# Fitting a minibinder to a CheY subfamily protein

A surface that mixes oily side chains with exposed backbone poses an awkward chemical problem. Covering the oily parts is favorable, but each polar group buried along the way loses its water and needs a new partner. Our target, a CheY subfamily protein from Gammaproteobacteria, offers such a surface to a 68-residue minibinder. Nothing here is measured: structures and binding outcomes alike are computational predictions.

Target sequence: MKMNNFSFTGFRNELPHLSFFSALVVDDYGPAKRLLEASLSNLPQIGEIDLADSGEEALIKAGRKQYDLIFLDVTMPGLDGFETCVRIREIKGYEITPIVMVSGNASPDSFSKWADSGCTSYVTKPIKQESFRRLNMKMFSWLEEFKAA

Starting binder: SEEPLTDEELERRLRAAAREIAELARAGRWNEAERAFGRFINEVFERRGPIPRSTLRKLFRLVRRLMR

Modelled complex:
């Protein structure tokens, strides 16, 4: 049952001190994607989480809906996370949207890609839950200030 | 909660991060180099906001120079 605006239960629009942000989680590896989704679901400021299995799908979804936050795995077949980030930045409305790169393995080949990606923040796997929560709280504070402007 | 970084303080932190990243990369410790990069970019975000691409490019130009 979809909750209505005057619902007597925890309908999120009735929590005046909390913002409800939308997030896109991009990872071709299902278990990692679902783990990150679960970690985000524990944050009351997240109202919506959409998933993408590839950089290509992420671009389609980001073009159809304006996400407040994007979590983007670095290593994916086809468009990798660096190239996907560059292309998301070219979509109107994503010029300063927080894009968090999620990485599990570094190599010499990634240096120039780091520089050109346009990412906001960076998280290494395995994701440490307290560090991840703190980073997200800072992003929520920044989004509150920017969107209020 | 922390005060914004001044331009001068950002420059010092950028150079310190570049030295740490380069040292770790030269030693083949790429995951540690990546974590050092992550700490830097996250600190800049927390104290100034999203890092400009020009600042990222400056960081990595210095890292490459230091790795030679």
């Amino acid at each position: 049952m979809k909750m209505n605006n005057f619902s007597f239960t925890g309908f999120r629009n009735e929590l005046p001190h909390l913002s409800f942000f939308s997030a896109l989680v991009v990872d071709d590896y299902g278990p990692a994607k679902r783990l990150l989704e679960a970690s985000l679901s524990n944050l009351p400021q997240i109202g919506e989480i959409d998933l993408a299995d590839s950089g290509e799908e992420a671009l389609i979804k980001a073009g159809r809906k304006q996400y407040d936050l994007i979590f983007l795995d670095v290593t994916m077949p086809g468009l990798d996370g660096f190239e996907t980030c560059v292309r998301i930045r070219e979509i109107k409305g994503y010029e300063i949207t927080p894009i968090v790169m999620v990485s599990g393995n570094a190599s010499p080949d990634s240096f120039s890609k780091w520089a050109d990606s346009g990412c906001t923040s960076y998280v290494t796997k395995p994701i440490k839950q307290e560090s991840f929560r703190r980073l997200n709280m800072k992003m929520f504070s920044w989004l509150e200030e920017f969107k209020a402007a | 909660s922390e005060e914004p970084l001044t331009d001068e303080e950002l420059e010092r932190r950028l150079r310190a991060a570049a030295r740490e990243i380069a040292e770790l990369a030269r030693a083949g410790r790429w995951n540690e180099a990546e974590r050092a990069f992550g700490r830097f970019i996250n600190e800049v975000f927390e104290r100034r906001g999203p890092i400009p691409r020009s600042t990222l490019r400056k960081l990595f130009r210095l890292v490459r120079r230091l790795m030679r």

The binder's second helix runs past the target's strand around Y122, while its third meets the target's F111, W114 and A115. A script chooses the swaps, each time altering the running best. Swapped positions always belong to the binder.

## Mutant 1: E34->I + F45->A

In helix 2, E34 hydrogen-bonds to the target's S103 and Y122, and F45 rests against target residues T120, K138, M139 and W142.

The variant is predicted to be a severely compromised binder, with no reliable bound arrangement. Losing either the hydrogen bonds or the large ring could be responsible.

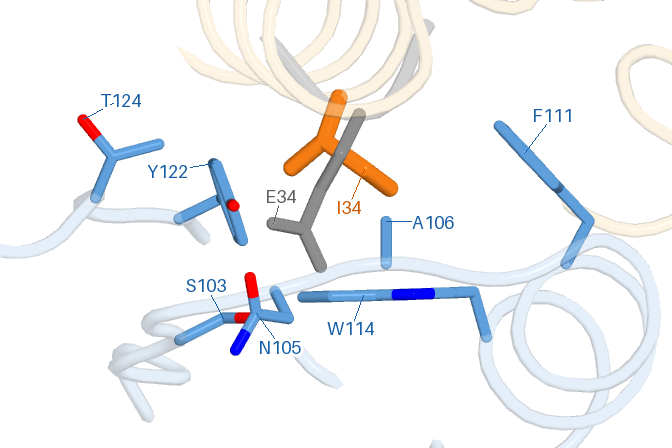
E34->I near the target's S103, W114 and Y122, with the old side chain gray, the new one orange and target residues blue. Dashes in these pictures mark polar contacts in a single prediction; the description keeps to bonds found in a majority of the models.

## Mutant 2: F60->L + V63->M

In helix 3, F60 touches the target's F111, W114 and A115, and V63 also meets F111.

The computed outcome is a decline in binding. M63 keeps the target's F111, but L60 reaches only A115. Elsewhere, binder A25 gains target F111 and binder I41 loses target T120. Leucine may be too short to cover the aromatic patch.

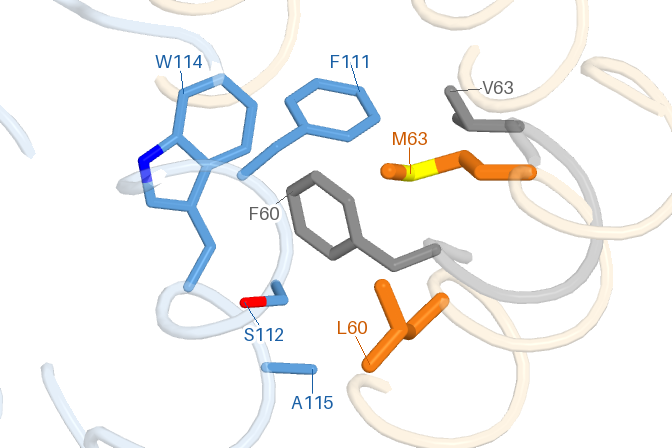
F60->L + V63->M beside the target's F111, W114 and A115.

## Mutant 3: A33->F + E34->R

A33 grazes the target's W114, next to where E34 bonds with target S103 and Y122.

This variant is expected to bind far less tightly than the running best, and it cannot be placed with confidence. Phenylalanine may crowd the site, and arginine cannot accept hydrogen bonds as glutamate does.

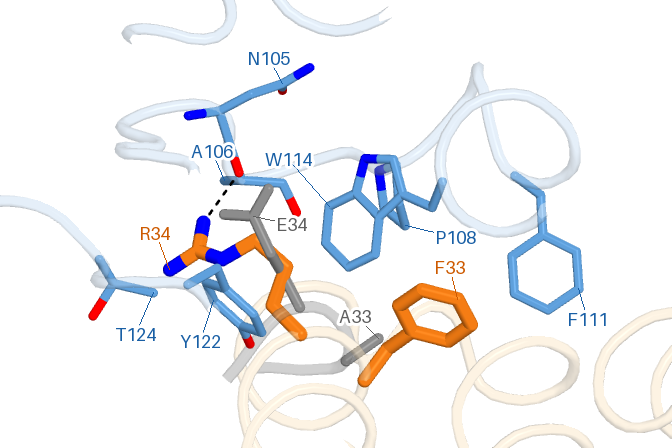
A33->F + E34->R with the target's A106, W114 and Y122.

## Mutant 4: R53->K + F60->M

In helix 3, R53 lies against the target's G118, while F60 covers its F111, W114 and A115.

Predicted target engagement improves, and this becomes the running best. K53 hydrogen-bonds to the backbone of the target's D116, and M60 keeps the ring's partners. The new bond, methionine's flexible fit, or both could explain the gain.

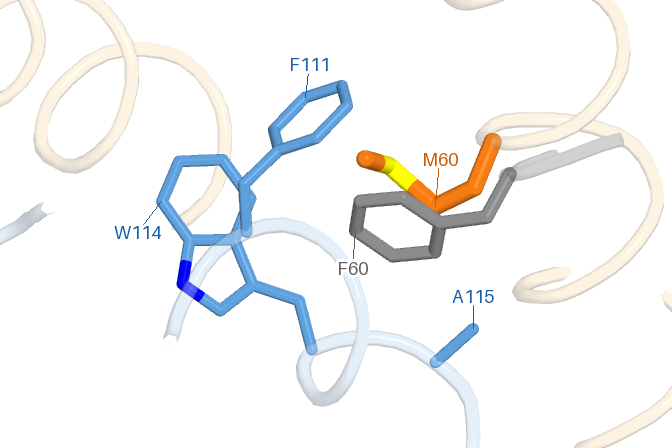
F60->M against the target's F111, W114 and A115.

## Mutant 5: W30->L + N42->E

W30 spreads over the target's A106, S107, P108 and F111. Farther along helix 2, N42 hydrogen-bonds to the backbone of target Y122.

The variant is modelled as a much poorer binder, without a dependable docking position. Leucine probably cannot match tryptophan's breadth, and glutamate lacks asparagine's hydrogen-bond donor.

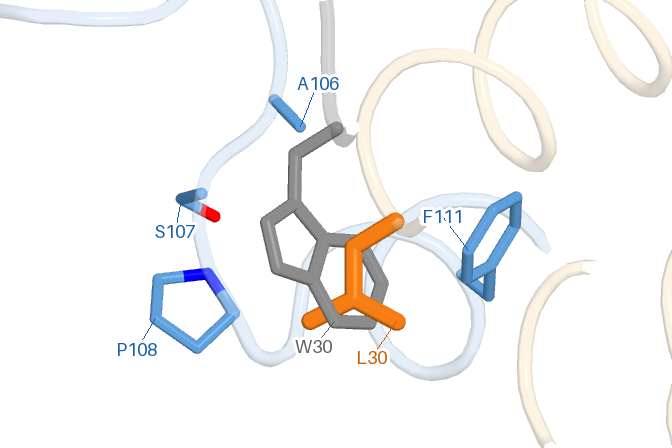
W30->L by the target's A106, S107, P108 and F111.

## Mutant 6: N31->H + N42->K

Both asparagines bond to the target's backbone, N31 at A106 and N42 at Y122.

The result is a steep decline in predicted binding, and no trustworthy complex emerges. Backbone hydrogen bonds need precise distances and angles, which these larger side chains may miss.

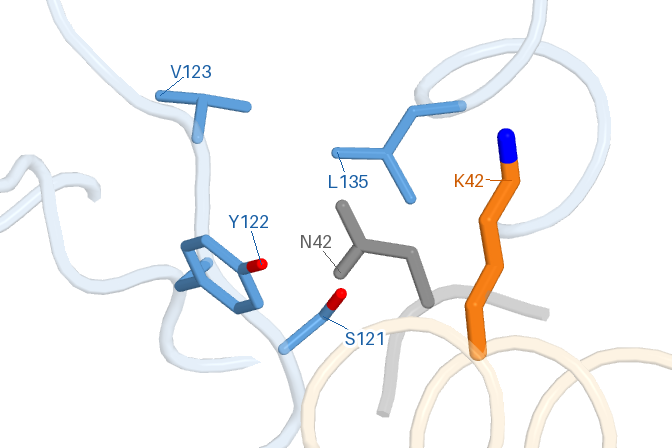
N42->K near the target's S121, Y122 and L135.

## Mutant 7: G38->V + I41->K + K53->I

G38 just brushes the target's Y122, I41 contacts its T120 and Y122, and K53 bonds to its D116 backbone.

This combination is expected to bind far more weakly, and its placement is uncertain. Plausible causes include crowding at position 38, a buried charge at 41 and a lost bond at 53.

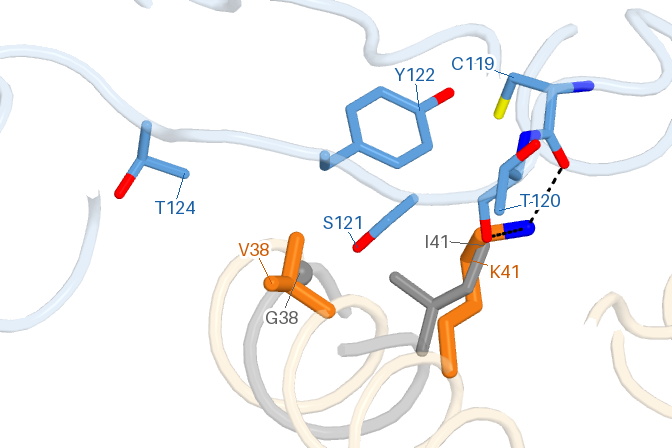
G38->V + I41->K along the target's T120, S121 and Y122.

## Mutant 8: I21->E + F37->Y + M60->L

I21, in helix 1, skims the target's F111 and W114. F37 sits against target W114 and Y122, and M60 spans target F111, W114 and A115.

Computed engagement is sharply reduced. Y37 adds a hydrogen bond to the target's W114 backbone, but L60 loses W114, E21 has no lasting target contact, and binder M67 loses target F111. Thinner cover over the aromatic patch, with a charge nearby, may outweigh the new bond.

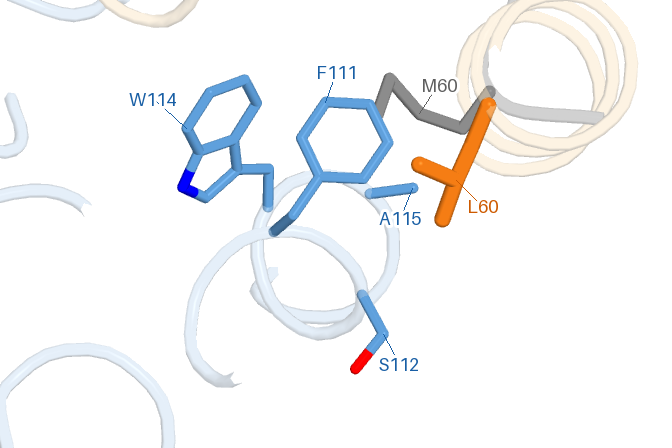
M60->L beside the target's F111, W114 and A115.

## Mutant 9: K53->L + R57->M + R64->E

Along helix 3, K53 bonds to the target's D116 backbone, R57 forms a salt bridge with that aspartate, and R64 leans on target F111.

The variant is predicted to be a badly weakened binder. L53 and M57 only graze the target's A115, and E64 finds no steady partner. Removing the positive charges probably costs this helix its hold on the target's acidic loop.

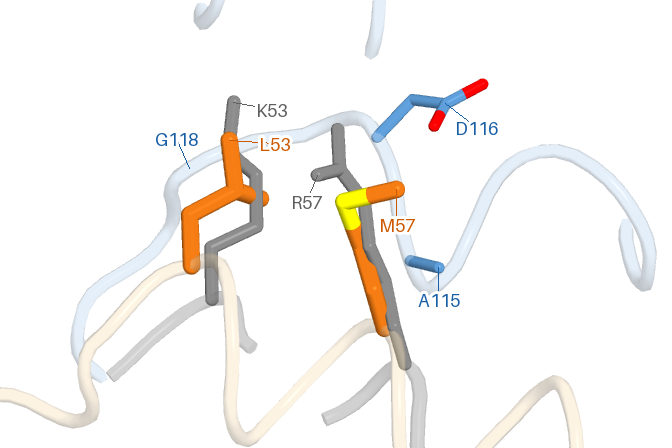
K53->L + R57->M near the target's A115, D116 and G118.

## Mutant 10: I21->R + I41->R

I21 lies at the fringe of the target's F111 and W114, while I41 meets its T120 and Y122.

Modelled binding falls steeply, leaving no convincing bound structure. Long, charged arginines probably fit poorly where compact, oily residues sit.

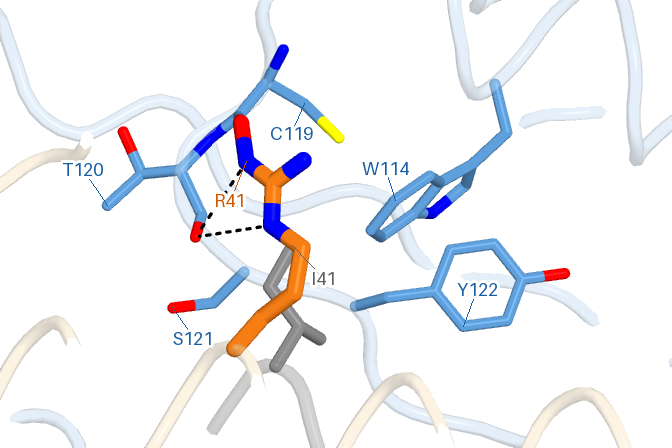
I41->R by the target's T120, S121 and Y122.

## Mutant 11: E2->D + E46->L

E2, in a loop, has no regular target contact. E46, in helix 2, forms a salt bridge with the target's R134 and meets its K138 through packing and a backbone hydrogen bond.

This variant is expected to bind more tightly and becomes the running best. L46 settles against the target's L135 and K138, though binder F45 loses target W142. D2 remains unengaged, so leucine's nonpolar packing is the likelier explanation, but neither swap is tested alone.

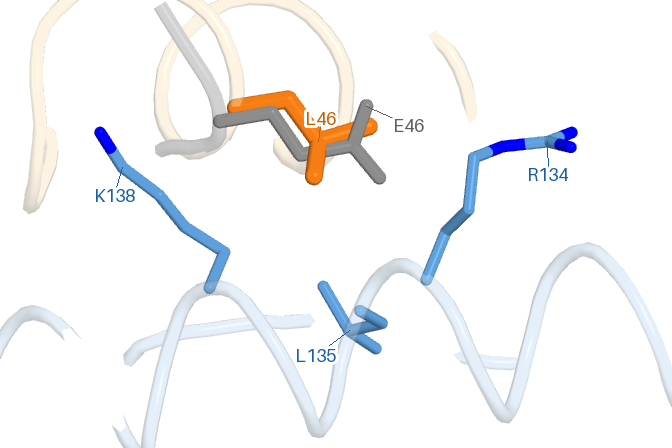
E46->L among the target's R134, L135 and K138.

## Mutant 12: A33->M + N42->L + R57->Y

A33 brushes the target's W114, N42 bonds to its Y122 backbone and touches L135, and R57 pairs with its D116.

Predicted engagement drops greatly, and the binder has no reliable position. Losing a backbone bond and a salt bridge may be too costly, and methionine could add crowding.

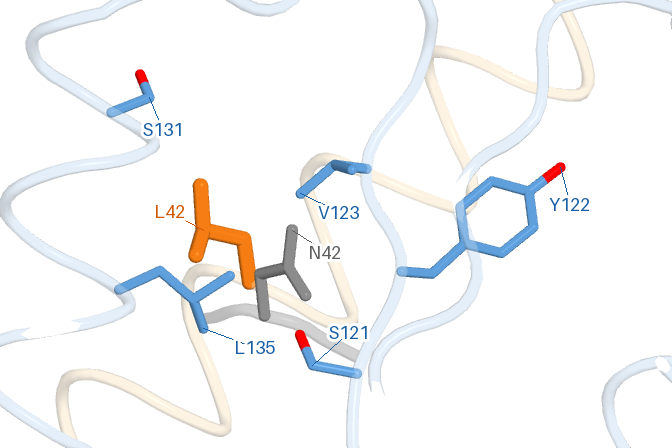
N42->L beside the target's S121, Y122 and L135.

## Mutant 13: L46->E + K53->R

These swaps restore starting residues. L46 contacts the target's L135 and K138, while K53 now only skirts its A115, D116 and G118.

The variant is computed to be a weaker binder. E46 keeps target K138 but loses L135, R53 meets target G118, and binder F45 regains target W142. This fits a preference for leucine at 46, although position 53 may contribute too.

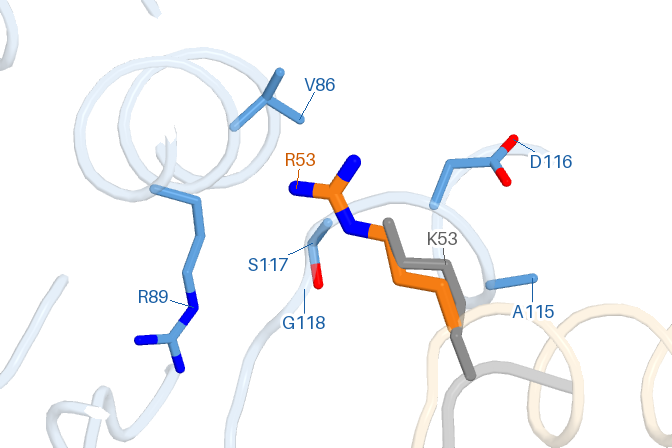
K53->R near the target's A115, D116 and G118.

## Mutant 14: F45->Y + P50->R

F45 nestles among the target's T120, L135, K138 and M139. P50, in the following loop, rests on target W142.

The predicted outcome is a large decline. Y45 keeps the same partners, but R50 trades the target's W142 for I96 and approaches its R89. Repulsion between the arginines is a likely cause, though tyrosine's hydroxyl could also carry a cost.

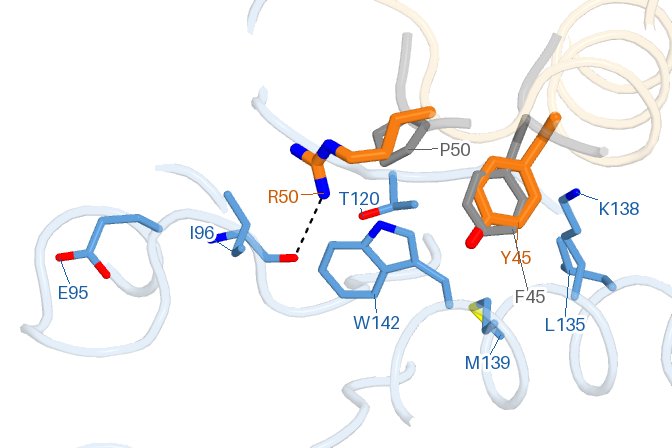
F45->Y + P50->R with the target's I96, L135, M139 and W142.

## Mutant 15: F37->Y + G38->S + I41->V

These helix 2 residues all meet the target's Y122, G38 only lightly. F37 also contacts target W114.

The variant is expected to bind more tightly and becomes the running best. Y37 keeps its packing and bonds to the target's W114 backbone, S38 bonds to its Y122 backbone, and V41 touches its S121. Binder N31 and N42 gain hydrogen bonds to target N105 and S121, respectively, and binder A25 reaches target F111. Together, the swaps appear to satisfy more polar groups while preserving aromatic contact.

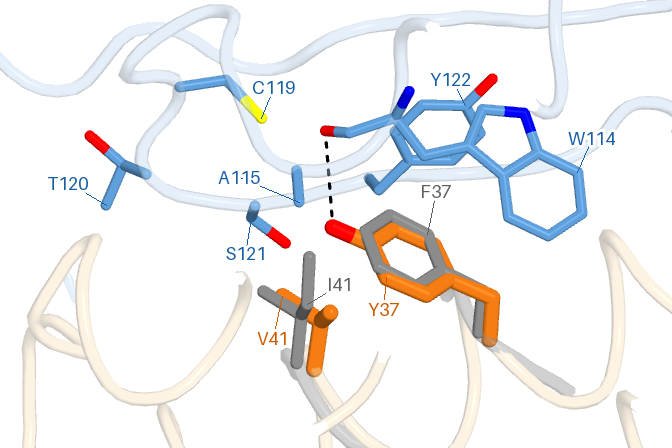
F37->Y + I41->V against the target's W114, S121 and Y122.

## Mutant 16: Y37->L + F45->V + L46->W

Y37 bonds to the target's W114 backbone, F45 contacts its T120, L135, K138 and M139, and L46 now lies along its R134 and K138.

Modelled engagement is greatly reduced. L37 touches target F111 and W114 without the bond, V45 retains only target L135, and W46 meets target S131 and makes a backbone hydrogen bond with K138. Contacts around the target's F111 reshuffle, and binder N31 loses target N105. The new contacts apparently cannot replace those of the rings at 37 and 45.

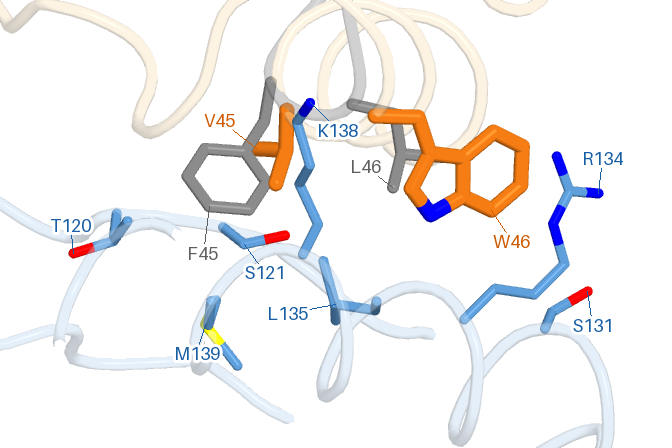
F45->V + L46->W near the target's S131, L135, K138 and M139.

## Mutant 17: A33->D + E34->K + L46->Y

A33 grazes the target's W114, E34 bonds to its S103 and Y122, and L46 contacts its R134 and K138.

The variant is predicted to be a far weaker binder, with no credible bound arrangement. Reversing the charge at 34 probably disrupts its hydrogen bonds, though the other swaps may share the blame.

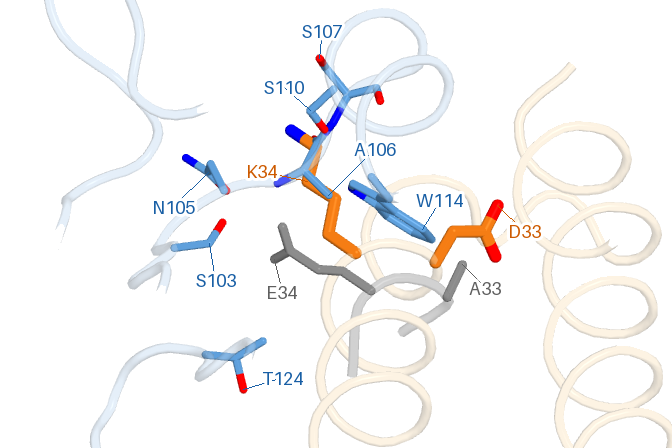
A33->D + E34->K, laid onto the earlier design's pose, near the target's S103, A106 and W114.

## The resulting design

Mutant 15 is the overall best, with far better predicted binding than the start. It carries E2->D + F37->Y + G38->S + I41->V + E46->L + R53->K + F60->M.

Final binder: SDEPLTDEELERRLRAAAREIAELARAGRWNEAERAYSRFVNEVFLRRGPIPKSTLRKLMRLVRRLMR

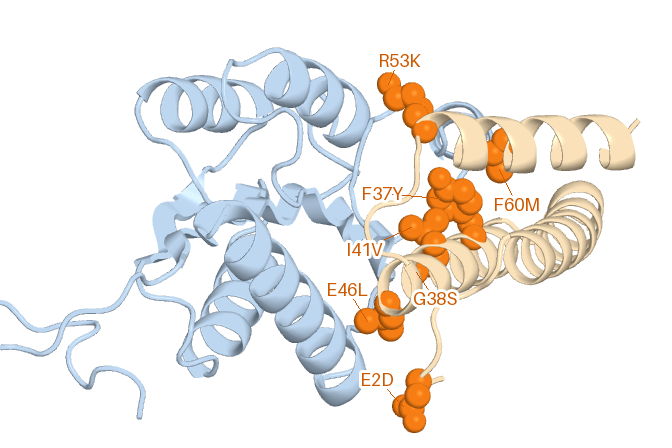
The whole final complex, with the target pale blue, the binder pale orange and side chains that differ from the start as orange spheres.

## What this target wants

Because the swaps come in groups, preferences at single positions are inferences. Along the binder's second helix, the predictions favor well-placed hydrogen bonds: glutamate at 34 for the target's S103 and Y122, with asparagines at 31 and 42, tyrosine at 37 and serine at 38 for its exposed backbone.

Around these, they favor nonpolar cover. That means broad rings at binder positions 30 and 45, a compact oily residue at 41, leucine at 46 and proline at 50. On helix 3, methionine at 60 suits the target's F111 and W114, while lysine at 53 and arginine at 57 suit its D116.

The predictions disfavor combinations that put charge at binder positions 21 or 41, bulk at 33, leucine at 60, or arginine at 50 near the target's R89. They also argue against shrinking the rings at 30, 37 and 45, or giving up the hydrogen bonds of the binder's E34 and N42.